The target is a eukaryotic cyclin-dependent kinases regulatory subunit (Cks), a small partner of the kinases that drive the cell cycle. Its site is a patch of beta sheet with aromatic and aliphatic side chains, bordered by loops that carry several acidic residues.

Target sequence: MPSQQIQYSEKYYDDTYEYRHVILPPDIAKLLPKNRLLSEAEWRGLGVQQSRGWVHYAIHRPEPNILLFRRPKQTDTQQTQNNIVSKQQQSQEQRPVDVLP

The starting binder is a 118-residue nanobody: QVQLQESGGGLVQAGGSLRLSCAASGTILKDYKVGWYRQAPGKERELVAGILPLGIKNYADSVKSRFTISRDNAKNTVYLQMNSLKPEDTAVYYCAAQRLSNLNYRYWGQGTQVTVSS

In silico complex, binder last:
Amino acid sequence: MPSQQIQYSEKYYDDTYEYRHVILPPDIAKLLPKNRLLSEAEWRGLGVQQSRGWVHYAIHRPEPNILLFRRPKQTDTQQTQNNIVSKQQQSQEQRPVDVLP
Amino acid sequence: QVQLQESGGGLVQAGGSLRLSCAASGTILKDYKVGWYRQAPGKERELVAGILPLGIKNYADSVKSRFTISRDNAKNTVYLQMNSLKPEDTAVYYCAAQRLSNLNYRYWGQGTQVTVSS
């Protein structure tokens, strides 16, 4: 049986984007709409915890429990700015730091 | 039952080229993450190149621009084209495959020896 918690792949890259995919356990995967990409609010609502900028960009039909994410490659300056914004939101909302970059 | 078979290894002089093949049975590789790994004597196995179901490719820095991974879905085969070979590329090369639902590679070939002489 697959894990009962959300699993996160390592990041992988091409010339333009960084990528990650997320493996949803069965109890969460059954909540997915069929053949539709999710907004940020929707996948955060499922419990996916990752930094800003990730876009659910494609459906992997052989394994519908997989969410495919990408975002433009970030410089060190962009990463620092994203971390600062997340800390400001975390301070106001008492949320933990993002689990994965 | 998924089985992977590497071929195309051999002895080649530095500067030469080889193409490795990873043919699969028991599954369709286009839906898999497929990686080429290598292991030299006394060293840990290292990723050389990978290809994902939507065609995203990644390479180790040491082989970037010299090696090219590709997939032929009609032949259910993944290739590693190795150009400008160097003696440090000498290793046993392994093909590995995994569905995206699993984080670790589940299927491994038996390996093919590549020896690059100076």
């Amino acid at each position: 049986m697959p894990s009962q918690q959300i699993q996160y792949s390592e990041k992988y890259y091409d010339d333009t984007y960084e990528y990650r995919h997320v493996i949803l356990p069965p109890d969460i995967a059954k909540l997915l709409p069929k053949n539709r990409l999710l907004s940020e609010a929707e996948w955060r609502g499922l419990g996916v915890q990752q930094s800003r900028g990730w876009v659910h960009y494609a459906i992997h039909r052989p394994e519908p429990n997989i969410l495919l994410f990408r975002r433009p490659k970030q410089t060190d300056t962009q990463q620092t700015q994203n971390n600062i914004v997340s800390k400001q939101q975390q301070s106001q909302e008492q949320r933990p730091v993002d689990v994965l970059p | 039952q998924v089985q992977l078979q590497e071929s195309g290894g051999g002895l080649v002089q530095a500067g030469g080229s080889l193409r490795l093949s990873c043919a699969a049975s028991g599954t369709i590789l286009k839906d898999y993450k497929v990686g080429w790994y290598r292991q030299a004597p006394g060293k840990e196995r290292e990723l050389v190149a990978g290809i994902l179901p939507l065609g995203i490719k990644n390479y180790a820095d040491s082989v970037k621009s010299r090696f090219t991974i590709s997939r032929d879905n009609a032949k259910n085969t993944v290739y590693l084209q190795m150009n400008s070979l160097k003696p440090e590329d000498t290793a046993v090369y392994y093909c590995a495959a995994q569905r995206l639902s699993n984080l670790n590679y589940r299927y491994w070939g038996q390996g093919t020896q590549v020896t690059v002489s100076s």

Numbering runs sequentially along each chain and follows no antibody scheme. All structures and binding changes here are computed, and none has been checked by experiment.

The target's strands supply Tyr19, His21, Ile23, Ile66 and Leu68, while its loops supply residues such as Ser9, Tyr12, His60, Pro62 and Glu63. In the starting model, the binder's CDR3 lies over His21, Ile23 and Glu63, CDR2 reaches from Tyr12 to His60, and CDR1 meets Pro62. Each round makes one or two swaps in the current lead, the best design so far.

Round 1. With K33R in CDR1, predicted binding to the target appears enhanced. The binder's Lys33 has no lasting partner, whereas arginine forms a salt bridge with target Glu10, plausibly through its longer reach. Elsewhere, binder Leu54 leaves target Tyr57, and binder Ser101 loses its hydrogen bond to Asn65 and its backbone bond to Glu63. K33R is carried forward.

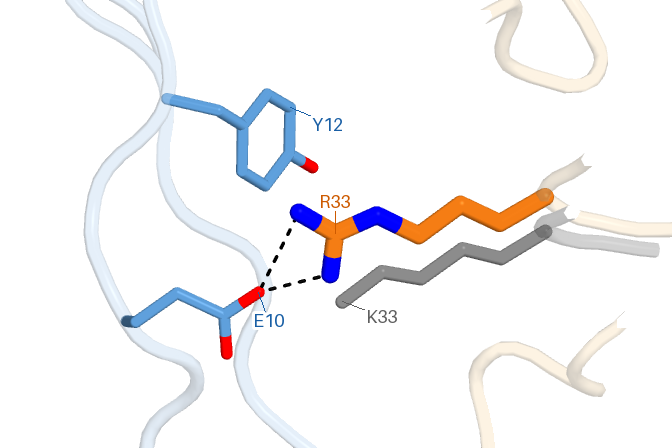
K33R beside target Glu10 and Tyr12, with the old side chain gray, the new one orange and target residues blue. Each close-up shows one of several predicted models, with close polar atoms joined by dashes; the discussion ignores those that don't recur across predictions.

Round 2. In the S101K variant, the modelled association is far weaker than in the current lead. Ser101 in CDR3 hydrogen-bonds to target Glu63. Lysine only rests against that glutamate, forming no salt bridge, and the binder shifts. A short hydroxyl side chain seems to fit here better than a long one of complementary charge.

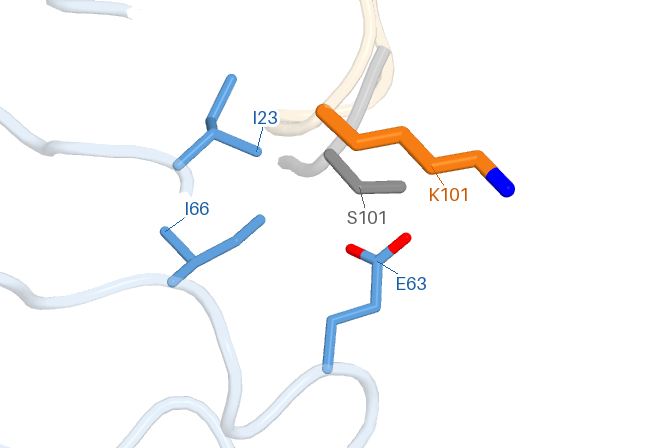
S101K with target Ile23, Glu63 and Ile66.

Round 3. For L54Q, predicted affinity is about flat. Leu54 in CDR2 lies against target Leu68, and glutamine does the same, although the pose moves. This contact apparently tolerates a polar side chain of similar size. The current lead keeps leucine.

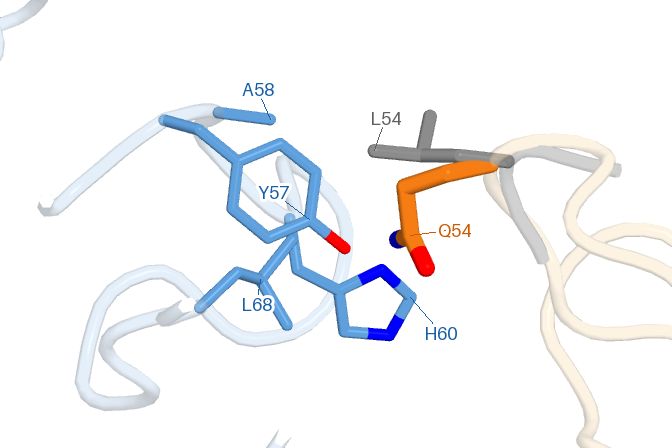
L54Q near target Tyr57, His60 and Leu68.

Round 4. In the presence of L100I, computed binding appears greatly diminished. Leu100 in CDR3 nestles among target His21, His60 and Ile66, with a backbone hydrogen bond to His21. Isoleucine preserves all of this, though binder Asp31 loses touch with target Pro62. The contacts hardly explain so large a drop; branching next to the backbone may strain the fit.

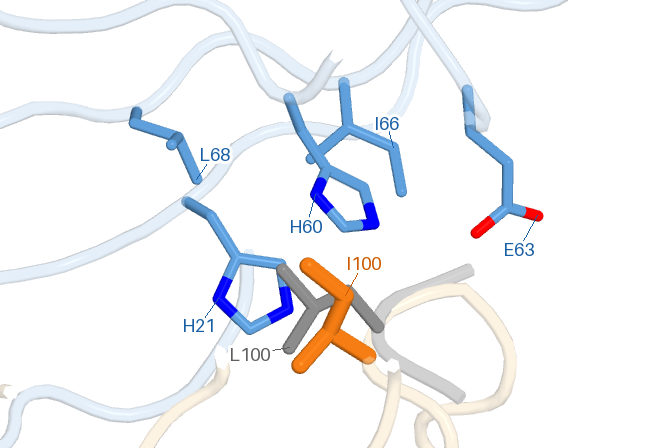
L100I among target His21, His60 and Ile66.

Round 5. The L100F variant is predicted to hold the target about as strongly as the current lead. Phenylalanine retains leucine's contacts and also reaches target Leu68, with a shift in pose. There seems to be room for a larger hydrophobic group but no clear reward for it, so leucine stays.

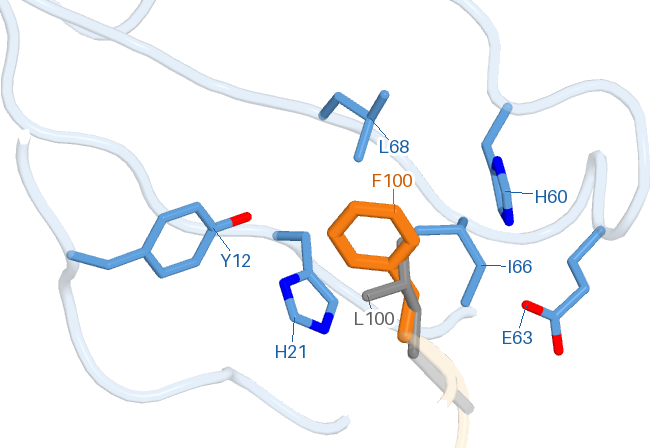
L100F with target His21, His60, Ile66 and Leu68.

Round 6. For L103Y, predicted affinity is sharply down. Leu103 in CDR3 sits against target Ser9 and Ile23, and tyrosine gives up both to lean on His21. The long, flat ring probably cannot settle where the compact leucine does, sacrificing an aliphatic match with Ile23.

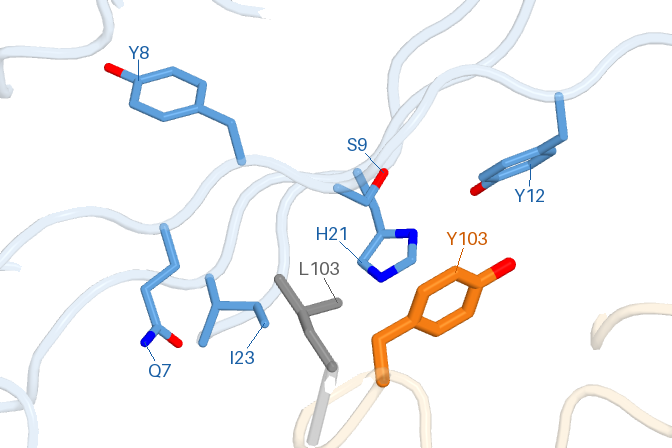
L103Y near target Ser9, His21 and Ile23.

Round 7. With D31T and L52P together, modelled binding appears much diminished. In CDR1, threonine keeps aspartate's contact with target Pro62. In CDR2, proline loses leucine's contact with target Tyr12. The pose changes, and binder Ile56 picks up target Asp14. Lost Tyr12 packing or proline's backbone constraint could be responsible, but the round does not separate the swaps.

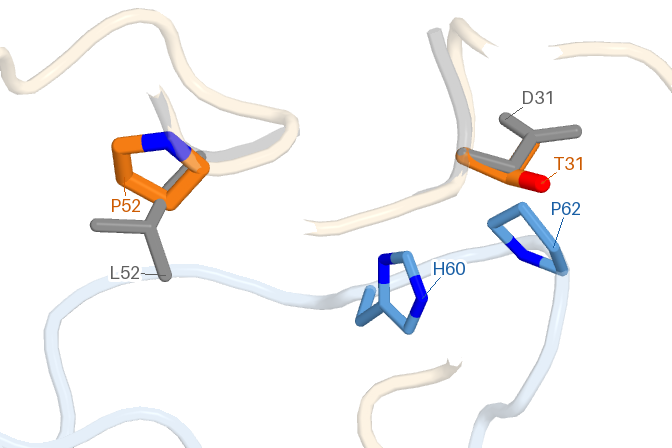
D31T and L52P with target His60 and Pro62, the old binder overlaid on the new pose.

Round 8. In the L100N variant, the predicted association is far weaker than in the current lead. Binder Leu100 is seated against target His21, His60 and Ile66, but with asparagine the nanobody cannot be placed reliably at all. Burying a polar amide there would probably cost hydration without replacing the hydrophobic packing.

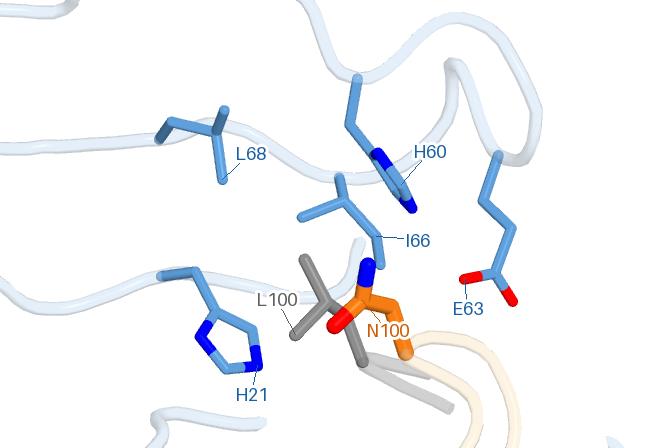
L100N laid onto the earlier design's pose, near target His21, His60 and Ile66.

Round 9. For R33N with L100Q, computed affinity is steeply down. These swaps remove both the arginine that pairs with target Glu10 and the leucine that lies among His21, His60 and Ile66, and no dependable binding geometry emerges. The result is consistent with an amide being unwelcome at binder position 100, though neither swap's share is known.

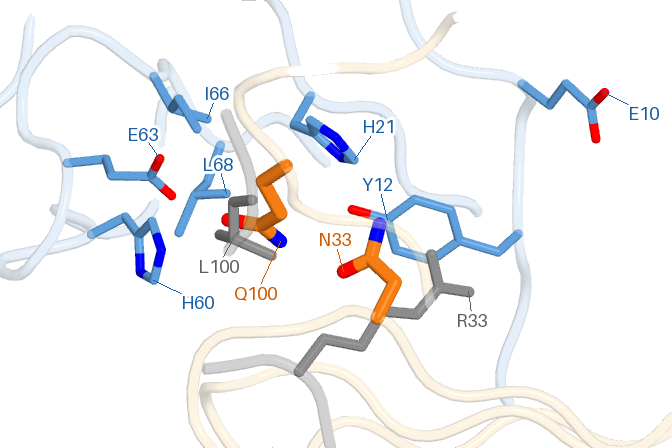
R33N and L100Q with target Glu10, His21, His60 and Ile66.

Round 10. In the presence of L103R, predicted binding appears greatly reduced. Arginine keeps target Ile23 but trades Ser9 for packing and a hydrogen bond with Gln7. As the binder moves, its Leu54 meets target Tyr57, its Ile56 meets Tyr12, and its Ser101 regains the backbone bond to Glu63. However, binder Leu100 loses its backbone bond to target His21, and unseating CDR3 in this way may outweigh the additions.

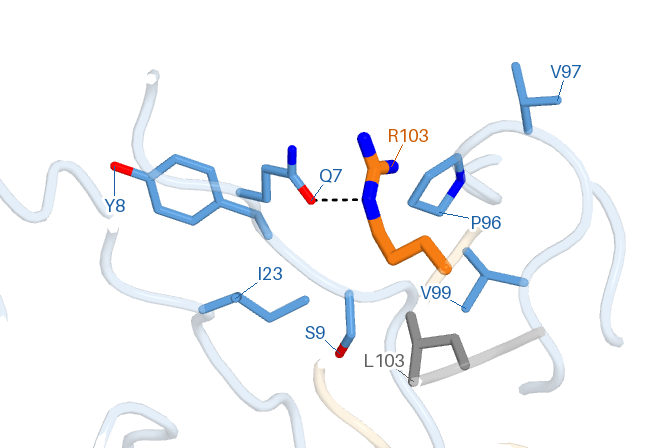
L103R near target Gln7, Ser9 and Ile23.

Round 11. In the L52Y variant, the modelled hold on the target is stronger than in the current lead. Tyrosine at this CDR2 position lies against target Tyr12, as leucine does, and binder Ile56 now joins it there. Ring-to-ring packing plausibly covers Tyr12 more fully. L52Y joins K33R in the current lead.

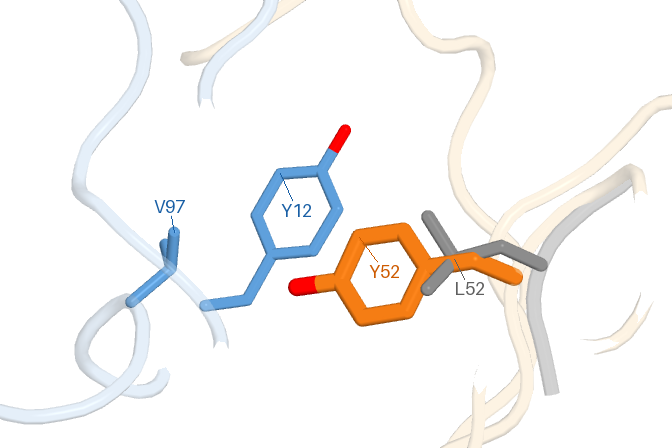
L52Y with target Tyr12 and Val97.

Round 12. For Y32L with N58T, predicted affinity is up. Position 32 in CDR1 makes no persistent target contact with either side chain, and position 58 in CDR2 only grazes target Tyr12 and Tyr13 before and after. Binder Leu100 gains a backbone hydrogen bond to target Glu63. The effect may be indirect, through loop shape, and cannot be assigned to either swap. Both are carried forward.

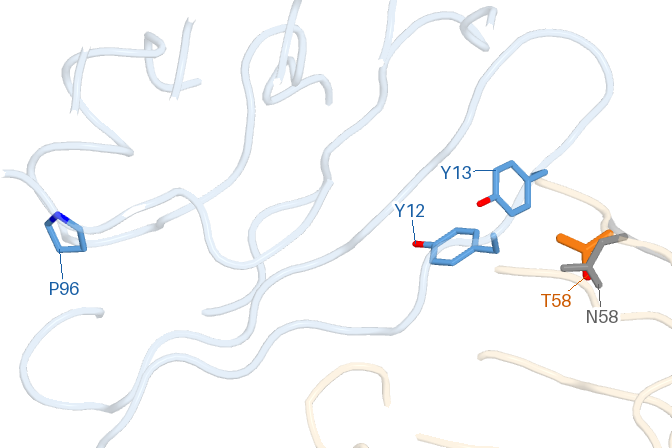
N58T near target Tyr12, Tyr13 and Pro96.

Round 13. With I56T, computed binding appears diminished. Ile56 in CDR2 spans target Tyr12 and Tyr19, while threonine touches only Tyr19. Binder Leu54 gains contact with target Leu68, but the smaller, more polar threonine probably offers too little hydrophobic surface to the tyrosine rings.

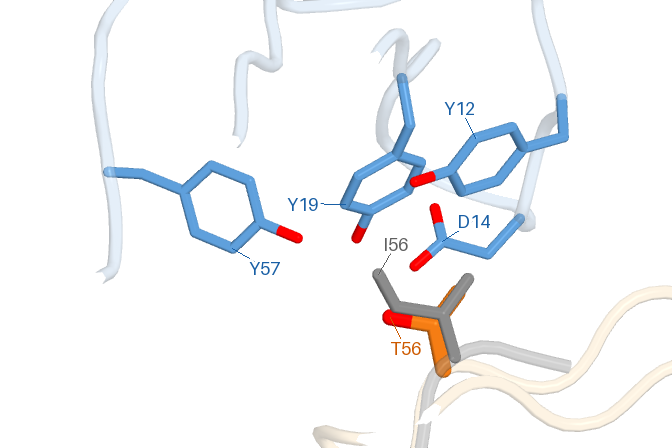
I56T with target Tyr12, Asp14 and Tyr19.

Round 14. In the variant carrying D31Y and L100F, the predicted association is weaker than in the current lead. Binder Tyr31 keeps aspartate's contact with target Pro62. Binder Phe100 again adds target Leu68, but lacks the backbone bond to Glu63 that leucine now makes. L100F alone makes little difference in round 5, but that lead also lacks this bond, so the decline cannot simply be charged to D31Y.

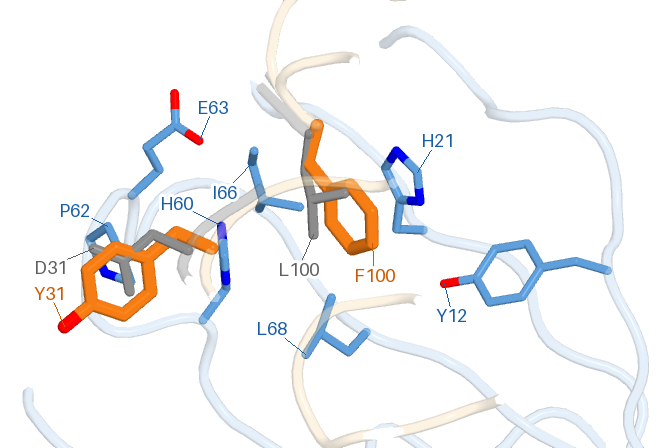
D31Y and L100F with target His21, Pro62, Glu63 and Leu68.

Round 15. For P53Y, modelled affinity falls a long way. Pro53 in CDR2 rests on target His60, and tyrosine touches both His60 and Leu68. Binder Arg33 recovers the Glu10 salt bridge, absent from the current lead, and binder Thr58 hydrogen-bonds to the backbone of target Tyr13. Yet binder Leu100 loses its backbone bond to Glu63. Proline may be shaping CDR2, or the bulky ring may disturb CDR3.

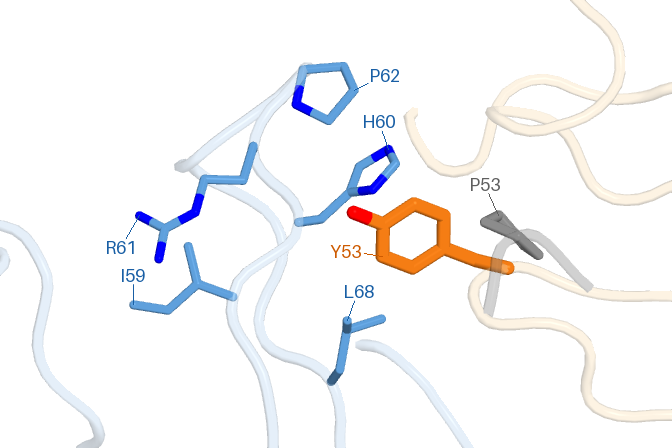
P53Y near target His60 and Leu68, with the old binder overlaid on the new pose.

Round 16. In the presence of D31E, predicted binding appears essentially unaffected. Either acidic side chain in CDR1 touches target Pro62, and binder Leu54 gains contact with target Leu68. The extra methylene seems to matter little, and aspartate is retained.

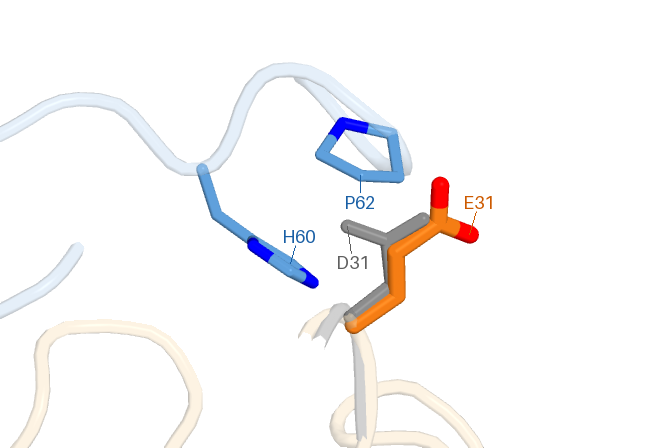
D31E beside target His60 and Pro62.

The best design overall comes from round 12 and carries Y32L, K33R, L52Y and N58T. It is predicted to bind far better than the start, with a confidently modelled interface.

Final sequence: QVQLQESGGGLVQAGGSLRLSCAASGTILKDLRVGWYRQAPGKERELVAGIYPLGIKTYADSVKSRFTISRDNAKNTVYLQMNSLKPEDTAVYYCAAQRLSNLNYRYWGQGTQVTVSS

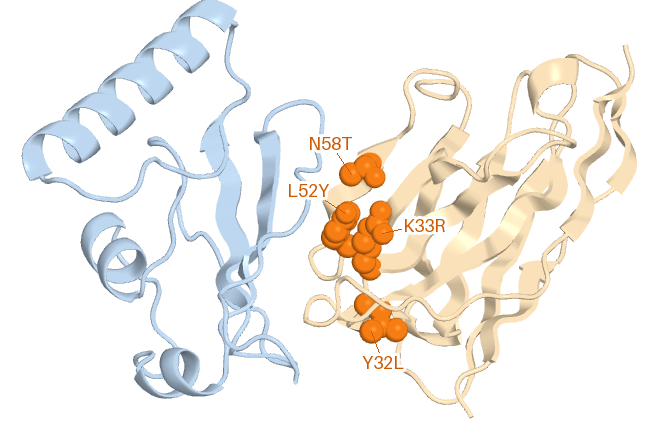
The final complex, with the target pale blue, the binder pale orange and side chains that differ from the start as orange spheres.

Against this target, the predictions favor a CDR3 with a hydrophobic side chain at position 100, seated among target His21, His60 and Ile66, with backbone bonds to His21 and Glu63. Leucine suits it, and phenylalanine is tolerated as a single swap. They also favor binder Ser101 hydrogen-bonding to Glu63, beside the untested Arg99 salt bridge, and binder Leu103 against target Ser9 and Ile23.

In CDR2, the preferred set is aromatic Tyr52 on target Tyr12, compact Pro53 on His60, and hydrophobic Ile56 across Tyr12 and Tyr19. Binder Arg33 and the Leu32 and Thr58 pair help when introduced, although the Arg33 salt bridge does not persist in the final model. That model also pairs framework Lys64, likewise untested, with target Asp15. Binder positions 31 and 54 accept glutamate and glutamine, respectively.

The predictions argue against isoleucine or polar amides at binder position 100, lysine at 101, tyrosine or arginine at 103, tyrosine at 53 and threonine at 56. They favor preserving the fit and backbone hydrogen bonds of CDR3 over adding contacts at their expense.